Scientist: The target is dihydrofolate reductase from Paenibacillus: MKIALIAAIGKNGELGLNGDLPWKIPEDLKYFRTMTEGNVLVMGRKTFESIKKPLRNRTVIVVTTKQNYDIEIPGYQVMNTIGEVMEYCYKNNVSNLYVAGGGEMYKNFLAIADLMYLTRVDAEFEADTYFPIGEIEGGRLWRSVTTLPQTDLNSEYTYRFEVYER

The starting nanobody, numbered sequentially along its chain, is: EVQLVESGGGTVQPGGSLRLSCEVSGTIFDIYAMGWDRQAPGKQRELVATILSDGFAKYADSVKGRFAISRDKDKNTVYLEMNNLKPEDTAVYYCDVGAFDYRRKNFLYSWGQGTQVTVSS

Co-folded model of the target and the binder:
Amino acid sequence: MKIALIAAIGKNGELGLNGDLPWKIPEDLKYFRTMTEGNVLVMGRKTFESIKKPLRNRTVIVVTTKQNYDIEIPGYQVMNTIGEVMEYCYKNNVSNLYVAGGGEMYKNFLAIADLMYLTRVDAEFEADTYFPIGEIEGGRLWRSVTTLPQTDLNSEYTYRFEVYER
Amino acid sequence: EVQLVESGGGTVQPGGSLRLSCEVSGTIFDIYAMGWDRQAPGKQRELVATILSDGFAKYADSVKGRFAISRDKDKNTVYLEMNNLKPEDTAVYYCDVGAFDYRRKNFLYSWGQGTQVTVSS
């Protein structure tokens, strides 16, 4: 099984402000949905609660320490620990586990991740949530293996898709 | 700076057992993961085992079922119990730690000096 972090980040690792993305980049949303479709996706409770439209055609695992937290959306499950997530994936022969955030989920999974799919938005934003970008280039054994250029020339923002592996 | 001190390495016969330990000290950080790498002569360094703050452990396929990682949160110490050792396990074993420094907003990965494990007949 491969564990992949998937995130869009600003120049300084900006992830969000008050539960919202600081940008609108339709091609990034399309990239995210394409990469995670048919796979298992894990996210924190706050990230789940910030999503306005349920993700379809995939298994979504929401991690929370809250007791009796329940989600009545097809394809969604609630778990309390990373260990429970990993046990589920092993038991179901999951090929790819995607980690969608927030910041705490990225921190916890970074140590065991095999891949990172990063959309790098070349702008600075006001943010209260950050991706741990400081260790990507100095981190343990991470290699940039692909950089895909922006294809949407009408976007408000300059961005690129990067893939890291180890 | 974070400092890591490994101990427990040595020479054993095939099928033998060793227990490695590593104590982490220095500047206080949020430690999210502790683990072990190894490097055999002429080979690339590889991940052996990682334990997360919630106790979840991930192993390399080559050691799964033979090695057990554990940690003592109170002492910031990680252990690797190695059973049924094979000649292919001969390597320098490095303790590693993944931590986050909230003040600098960066991840820190640090390795110890390493401890030699030799499995020979």

Colleague: All structures and binding changes here are computed predictions, not measurements.

Scientist: Round one makes the nanobody replacements Tyr32→Lys and Leu52→Phe. In CDR1, Tyr32 rests against target Lys107; in CDR2, Leu52 meets target Ile82 and Ile112. Tighter, looser or the same?

Colleague: Far looser, by prediction, with no reliable pose. Lysine may repel Lys107, or phenylalanine may crowd the isoleucines.

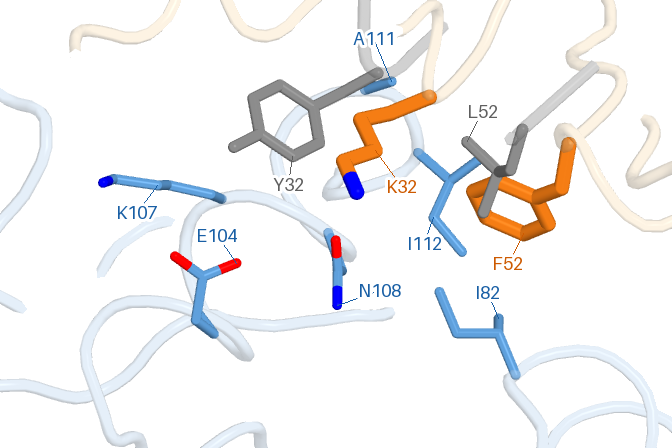
Leu52→Phe and Tyr32→Lys near target Ile82, Ile112 and Lys107, with old side chains gray, new ones orange and target residues blue. Throughout, dashed lines are the polar contacts of just the one model drawn; the text goes by what most predictions agree on, which may be fewer bonds.

Scientist: Next come Lys58→His, Asp96→Ala and Asn106→Lys. Lys58 grips target Ile112 and pairs with Asp114, Asp96 pairs with target Arg140, and Asn106 has no stable partner. Does this bind more or less avidly?

Colleague: Less avidly, the prediction says, and its placement is uncertain. Giving up salt bridges is a plausible cause.

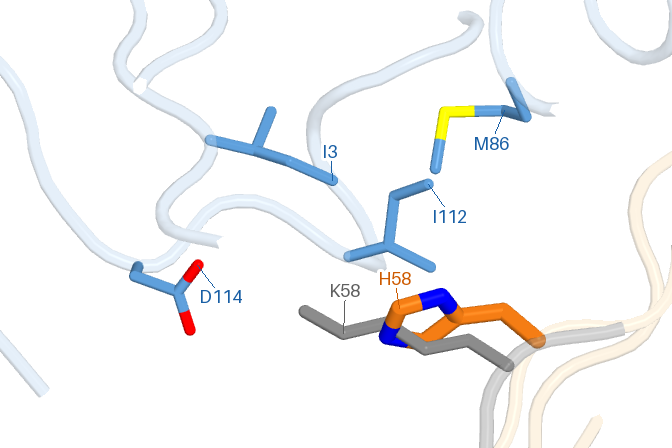
Lys58→His beside target Ile112 and Asp114.

Scientist: In CDR2, Asp54 hydrogen-bonds to the backbone of target Ile82, and Phe56 lies on target Met86 and Ile112. Do Asp54→Glu and Phe56→Tyr help or hurt?

Colleague: They are predicted to help, making this the current lead. Glu54 keeps the hydrogen bond and also leans on Ile82, while Tyr56 adds target Gly83. Slightly longer side chains probably cover this helix better, though either could be responsible.

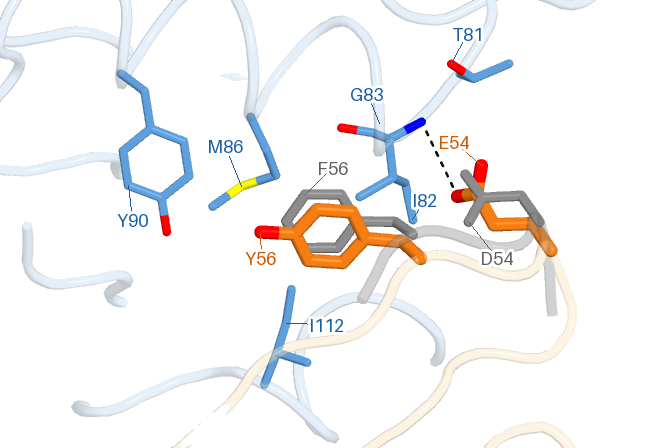
Phe56→Tyr and Asp54→Glu against target Ile82, Gly83, Met86 and Ile112.

Scientist: Tyr56 now covers target Gly83, Met86 and Ile112. How would you describe the impact of Tyr56→His?

Colleague: Strongly negative, most likely; no dependable pose emerges. A smaller, more polar ring probably suits this greasy patch less than tyrosine or phenylalanine does.

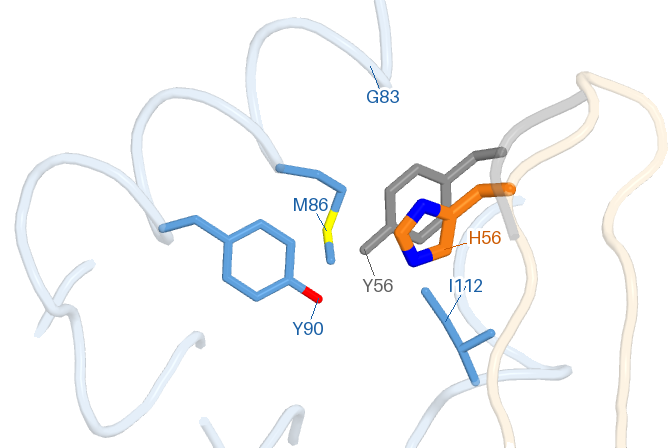
Tyr56→His near target Gly83, Met86 and Ile112.

Scientist: Thr50 touches target Ala111 and Ile112 and hydrogen-bonds to Arg140. Lys58 still holds target Ile112 and Asp114. Which way do Thr50→Asp and Lys58→Leu push binding?

Colleague: Sharply downward in the prediction, with the pose unresolved. Aspartate may bury a charge against nonpolar residues, and leucine cannot form Lys58's salt bridge.

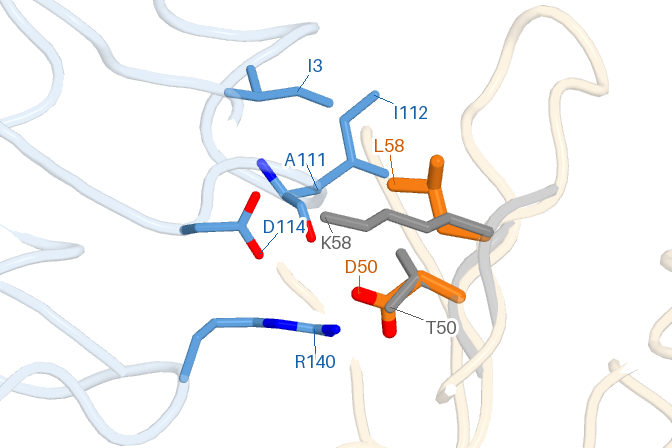
Thr50→Asp and Lys58→Leu, laid onto the earlier design's pose, near target Ala111, Ile112, Asp114 and Arg140.

Scientist: Give a verdict on Thr50→Ile, Tyr56→Ile and Tyr109→Trp. Thr50 and Tyr56 both touch target Ile112, and Tyr109 in CDR3 lies against target Gly139 and Arg140.

Colleague: Much looser, as modelled, and not convincingly docked. Losing Thr50's hydroxyl or Tyr56's ring could matter, as could tryptophan's bulk.

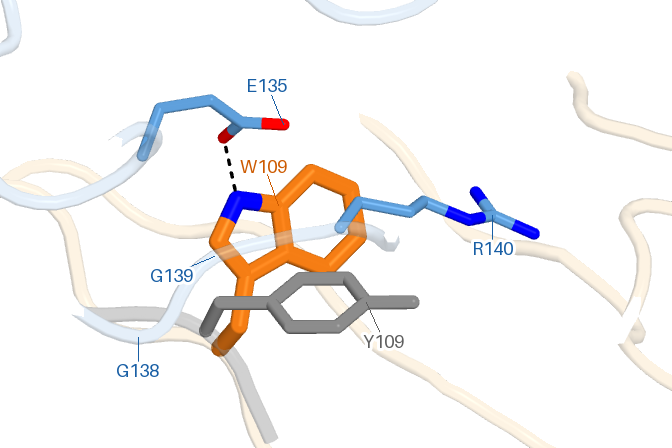
Tyr109→Trp near target Gly139 and Arg140.

Scientist: Asp30 pairs with target Lys107, Glu54 holds target Ile82, and Tyr109 still meets target Arg140. With Asp30→Glu, Glu54→Phe and Tyr109→Leu, is binding more or less avid?

Colleague: Far less avid, by prediction, with no trustworthy pose. Phenylalanine's side chain cannot hydrogen-bond to the target backbone, which is one possible cause.

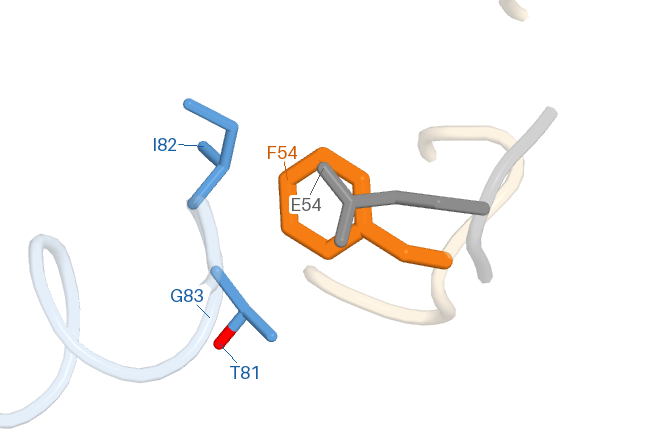
Glu54→Phe beside target Thr81, Ile82 and Gly83.

Scientist: Gly98 in CDR3 only grazes target Glu135. Does Gly98→Leu help or hurt?

Colleague: It helps greatly in the prediction and joins the current lead. Leucine settles on target Leu110 and Ala111, probably filling a hydrophobic space that glycine leaves empty. Framework residues Trp36, Asp37 and Ala49 gain polar contacts with target Arg140, although Asp30's salt bridge and a Tyr32 hydrogen bond disappear.

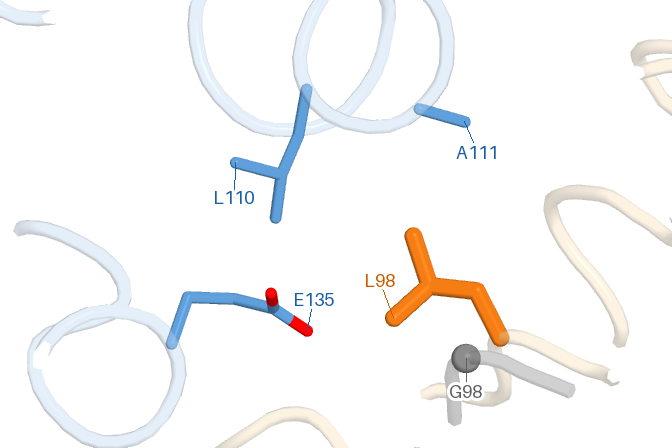
Gly98→Leu beside target Leu110, Ala111 and Glu135.

Scientist: Tyr102 in CDR3 has no lasting target contact in the current lead. What is the impact of Tyr102→Ala?

Colleague: Negligible, most likely, so tyrosine stays. Alanine finds no partner either, suggesting this position contributes little.

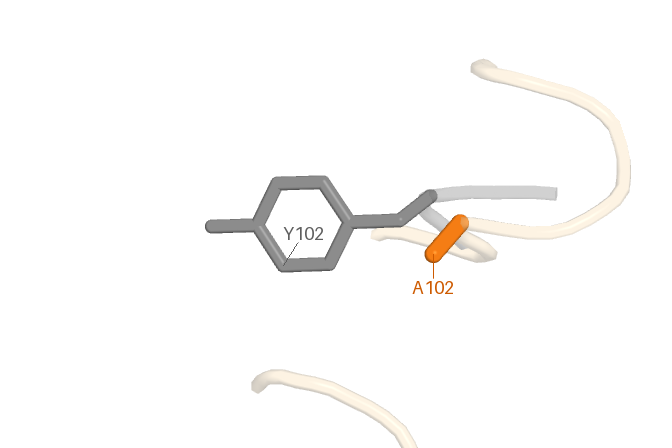
Tyr102→Ala, with no target residue close enough to draw.

Scientist: Take Ala57→Lys, Tyr102→Ala and Leu108→Phe together. None of the old residues steadily touches the target. Which way does binding go?

Colleague: Steeply downward, as computed. Phe108 merely brushes target Glu135, while Trp36 and Ala49 lose their backbone hydrogen bonds to target Arg140. Tyr102→Ala is neutral alone, so the other replacements are likelier causes, but their own contacts don't explain the drop.

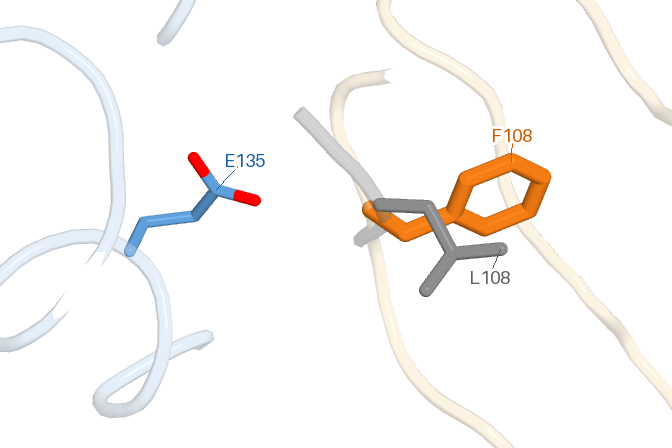
Leu108→Phe near target Glu135.

Scientist: Your verdict on Glu54→Asp, Ala57→Lys and Leu98→Gly? Glu54 holds target Ile82, Ala57 is free, and Leu98 covers target Leu110 and Ala111.

Colleague: Predicted to be far looser. Asp54 keeps only the hydrogen bond, Lys57 finds no partner, and Gly98 leaves its patch bare. Asp30 regains target Lys107, but framework contacts with target Arg140 go. Removing leucine probably matters, given its benefit alone.

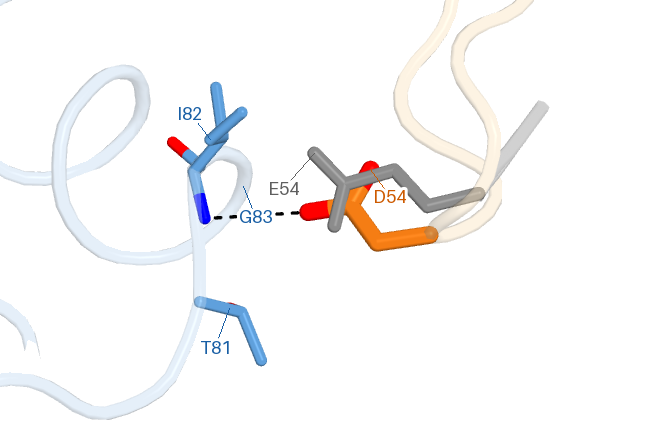
Glu54→Asp beside target Thr81, Ile82 and Gly83.

Scientist: Now Tyr32→Gln, Gly35→Asp and Leu98→Arg. Tyr32 rests on target Lys107, Gly35 skims target Arg140, and Leu98 covers target Leu110 and Ala111. More or less avid?

Colleague: Much less avid in the prediction. Gln32 keeps Lys107, Asp35 pairs with Arg140, and Arg98 pairs with target Glu135. But Arg98 leaves Leu110 and sits near the positive target Arg140 and Arg166. The new salt bridges apparently cannot offset lost packing and repulsion.

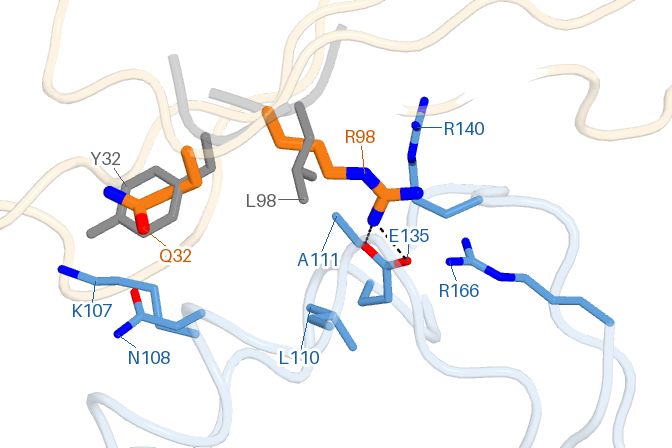
Leu98→Arg and Tyr32→Gln among target Lys107, Leu110, Ala111, Glu135, Arg140 and Arg166.

Scientist: Do Tyr32→Trp, Thr50→Leu and Phe107→Gln help or hurt? Tyr32 meets target Lys107, Thr50 meets target Ala111, Ile112 and Arg140, and the nanobody's Phe107 covers target Lys107, Leu110 and Pro132.

Colleague: They are expected to hurt badly, leaving no credible pose. Glutamine may cover that largely nonpolar patch poorly, or the larger residues may crowd the interface.

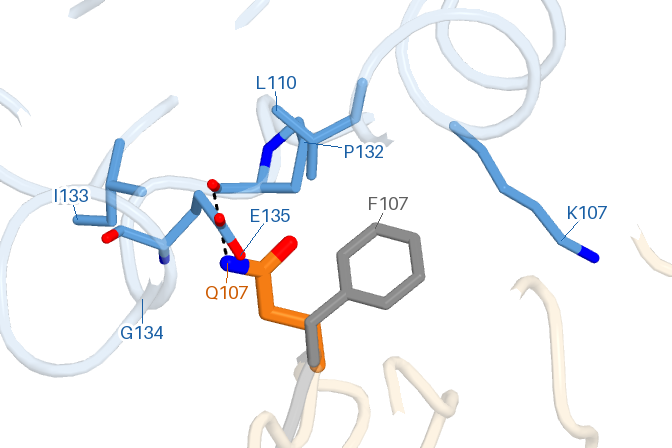
Phe107→Gln near target Lys107, Leu110 and Pro132.

Scientist: In CDR3, Phe100 leans on target Lys107, Lys105 is unengaged, and Tyr109 lies on target Gly139 and Arg140. What is the impact of Phe100→Thr, Lys105→Gly and Tyr109→Arg?

Colleague: Positive, most likely, and all three enter the current lead. Thr100 and Gly105 make no steady contact, but Arg109 pairs with target Glu135 and touches Leu141, despite nearby Arg166. Tyr32 gains target Asn108 and Glu54 gains target Thr81, while Trp36, Asp37 and Leu47 lose contacts with Arg140. The new salt bridge may contribute, though it isn't tested alone.

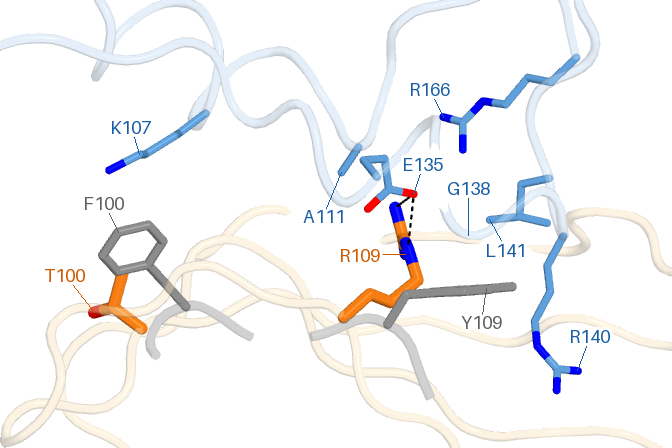
Tyr109→Arg and Phe100→Thr near target Lys107, Glu135, Leu141 and Arg166.

Scientist: Asp30 and Leu108 have no steady partners, and Ala33 just reaches target Ala111. Where do Asp30→Arg, Ala33→Ser and Leu108→Phe push binding?

Colleague: Upward, by prediction, so this becomes the current lead. Arg30 forms a salt bridge with target Glu104 and a hydrogen bond with Asn108. Ser33 still only skims Ala111 and Phe108 stays free, making arginine the likeliest contributor, though that is unproven.

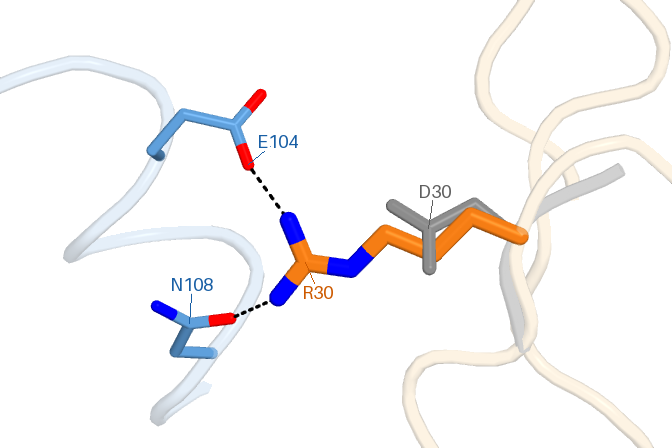
Asp30→Arg beside target Glu104 and Asn108.

Scientist: Ser33 in CDR1 lightly touches target Ala111. Is Ser33→Trp tighter, looser or the same?

Colleague: Far looser, as modelled, with no settled pose. Alanine and serine both fit, so there is probably too little room for tryptophan.

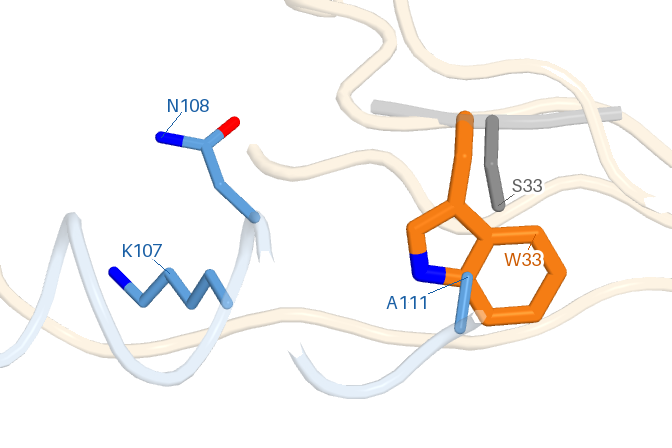
Ser33→Trp near target Lys107, Asn108 and Ala111.

Scientist: Consider Tyr32→Ser, Glu54→Val and Leu98→Arg. Tyr32 now spans target Glu104, Lys107 and Asn108, Glu54 holds target Thr81 through Gly83, and Leu98 covers target Leu110 and Ala111. More or less avid?

Colleague: Far less avid, the prediction says. Ser32 loses contact, Val54 hardly reaches Gly83, and Arg98 again trades Leu110 for target Glu135, close to Arg166. Arg30 and Tyr56 also lose hydrogen bonds, so the damage seems widely spread.

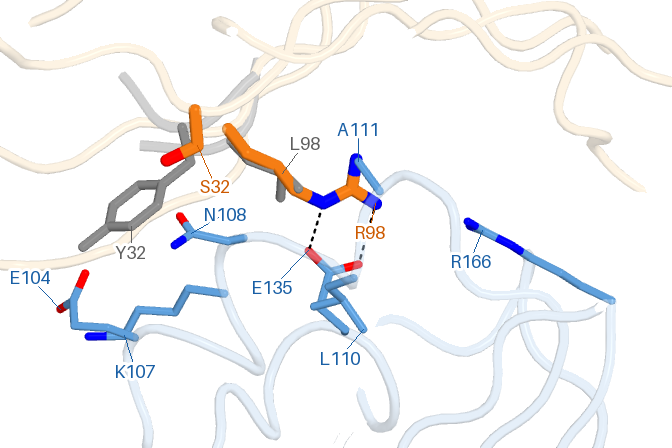
Leu98→Arg and Tyr32→Ser near target Glu104, Lys107, Leu110, Glu135 and Arg166.

Scientist: Tyr32 hydrogen-bonds to target Glu104 and rests on Lys107 and Asn108, while Leu52 meets target Ile82 and Ile112. Do Tyr32→Glu and Leu52→Ser help or hurt?

Colleague: They are predicted to hurt severely, and the pose is unreliable. Glutamate may repel Glu104, and serine probably leaves the isoleucines uncovered.

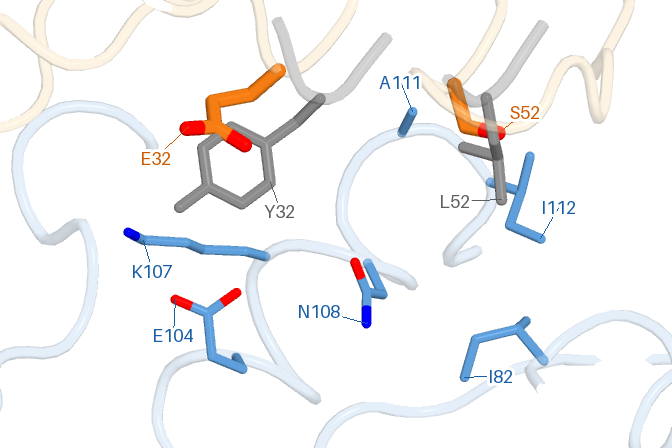
Tyr32→Glu and Leu52→Ser near target Ile82, Glu104, Lys107 and Ile112.

Scientist: Which design comes out best overall?

Colleague: The one from round fifteen, with a confidently modelled interface and far better predicted binding than the start. It carries Asp30→Arg, Ala33→Ser, Asp54→Glu, Phe56→Tyr, Gly98→Leu, Phe100→Thr, Lys105→Gly, Leu108→Phe and Tyr109→Arg: EVQLVESGGGTVQPGGSLRLSCEVSGTIFRIYSMGWDRQAPGKQRELVATILSEGYAKYADSVKGRFAISRDKDKNTVYLEMNNLKPEDTAVYYCDVLATDYRRGNFFRSWGQGTQVTVSS

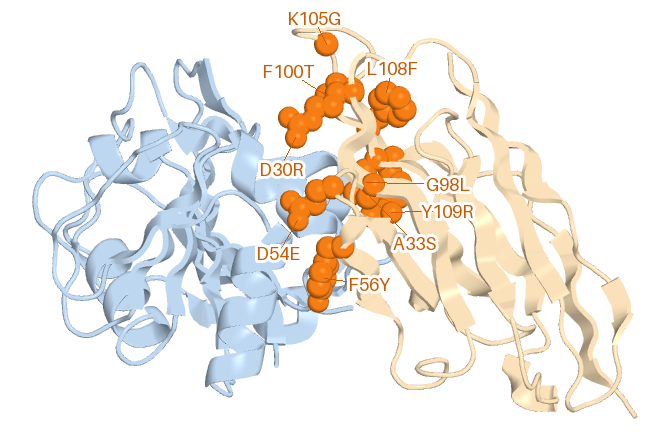
The final complex, with the target pale blue, the nanobody pale orange and side chains that differ from the start as orange spheres.

Scientist: So what does this target want from a binder?

Colleague: The predictions favor well-fitted hydrophobic packing on its helices. Single replacements give the firmest evidence: leucine at 98 against target Leu110 and Ala111, a tyrosine-like ring at 56 over target Met86 and Ile112, and a small residue at 33. The best design also keeps Thr50 on target Ala111, Leu52 on target Ile82 and Ile112, and Phe107 on target Leu110 and Pro132.

Around that core, evidence from combined replacements favors matched polar partners: Arg30 and Tyr32 at target Glu104 and Asn108, Glu54 on the backbone of target Ile82 and Gly83, Lys58 at target Asp114, and Arg109 at target Glu135.

The predictions argue against bulk at 33, histidine at 56, and giving up Leu98's packing for a salt bridge. Every variant altering Tyr32, Thr50, Leu52 or Lys58 also fares worse, though always with other replacements alongside.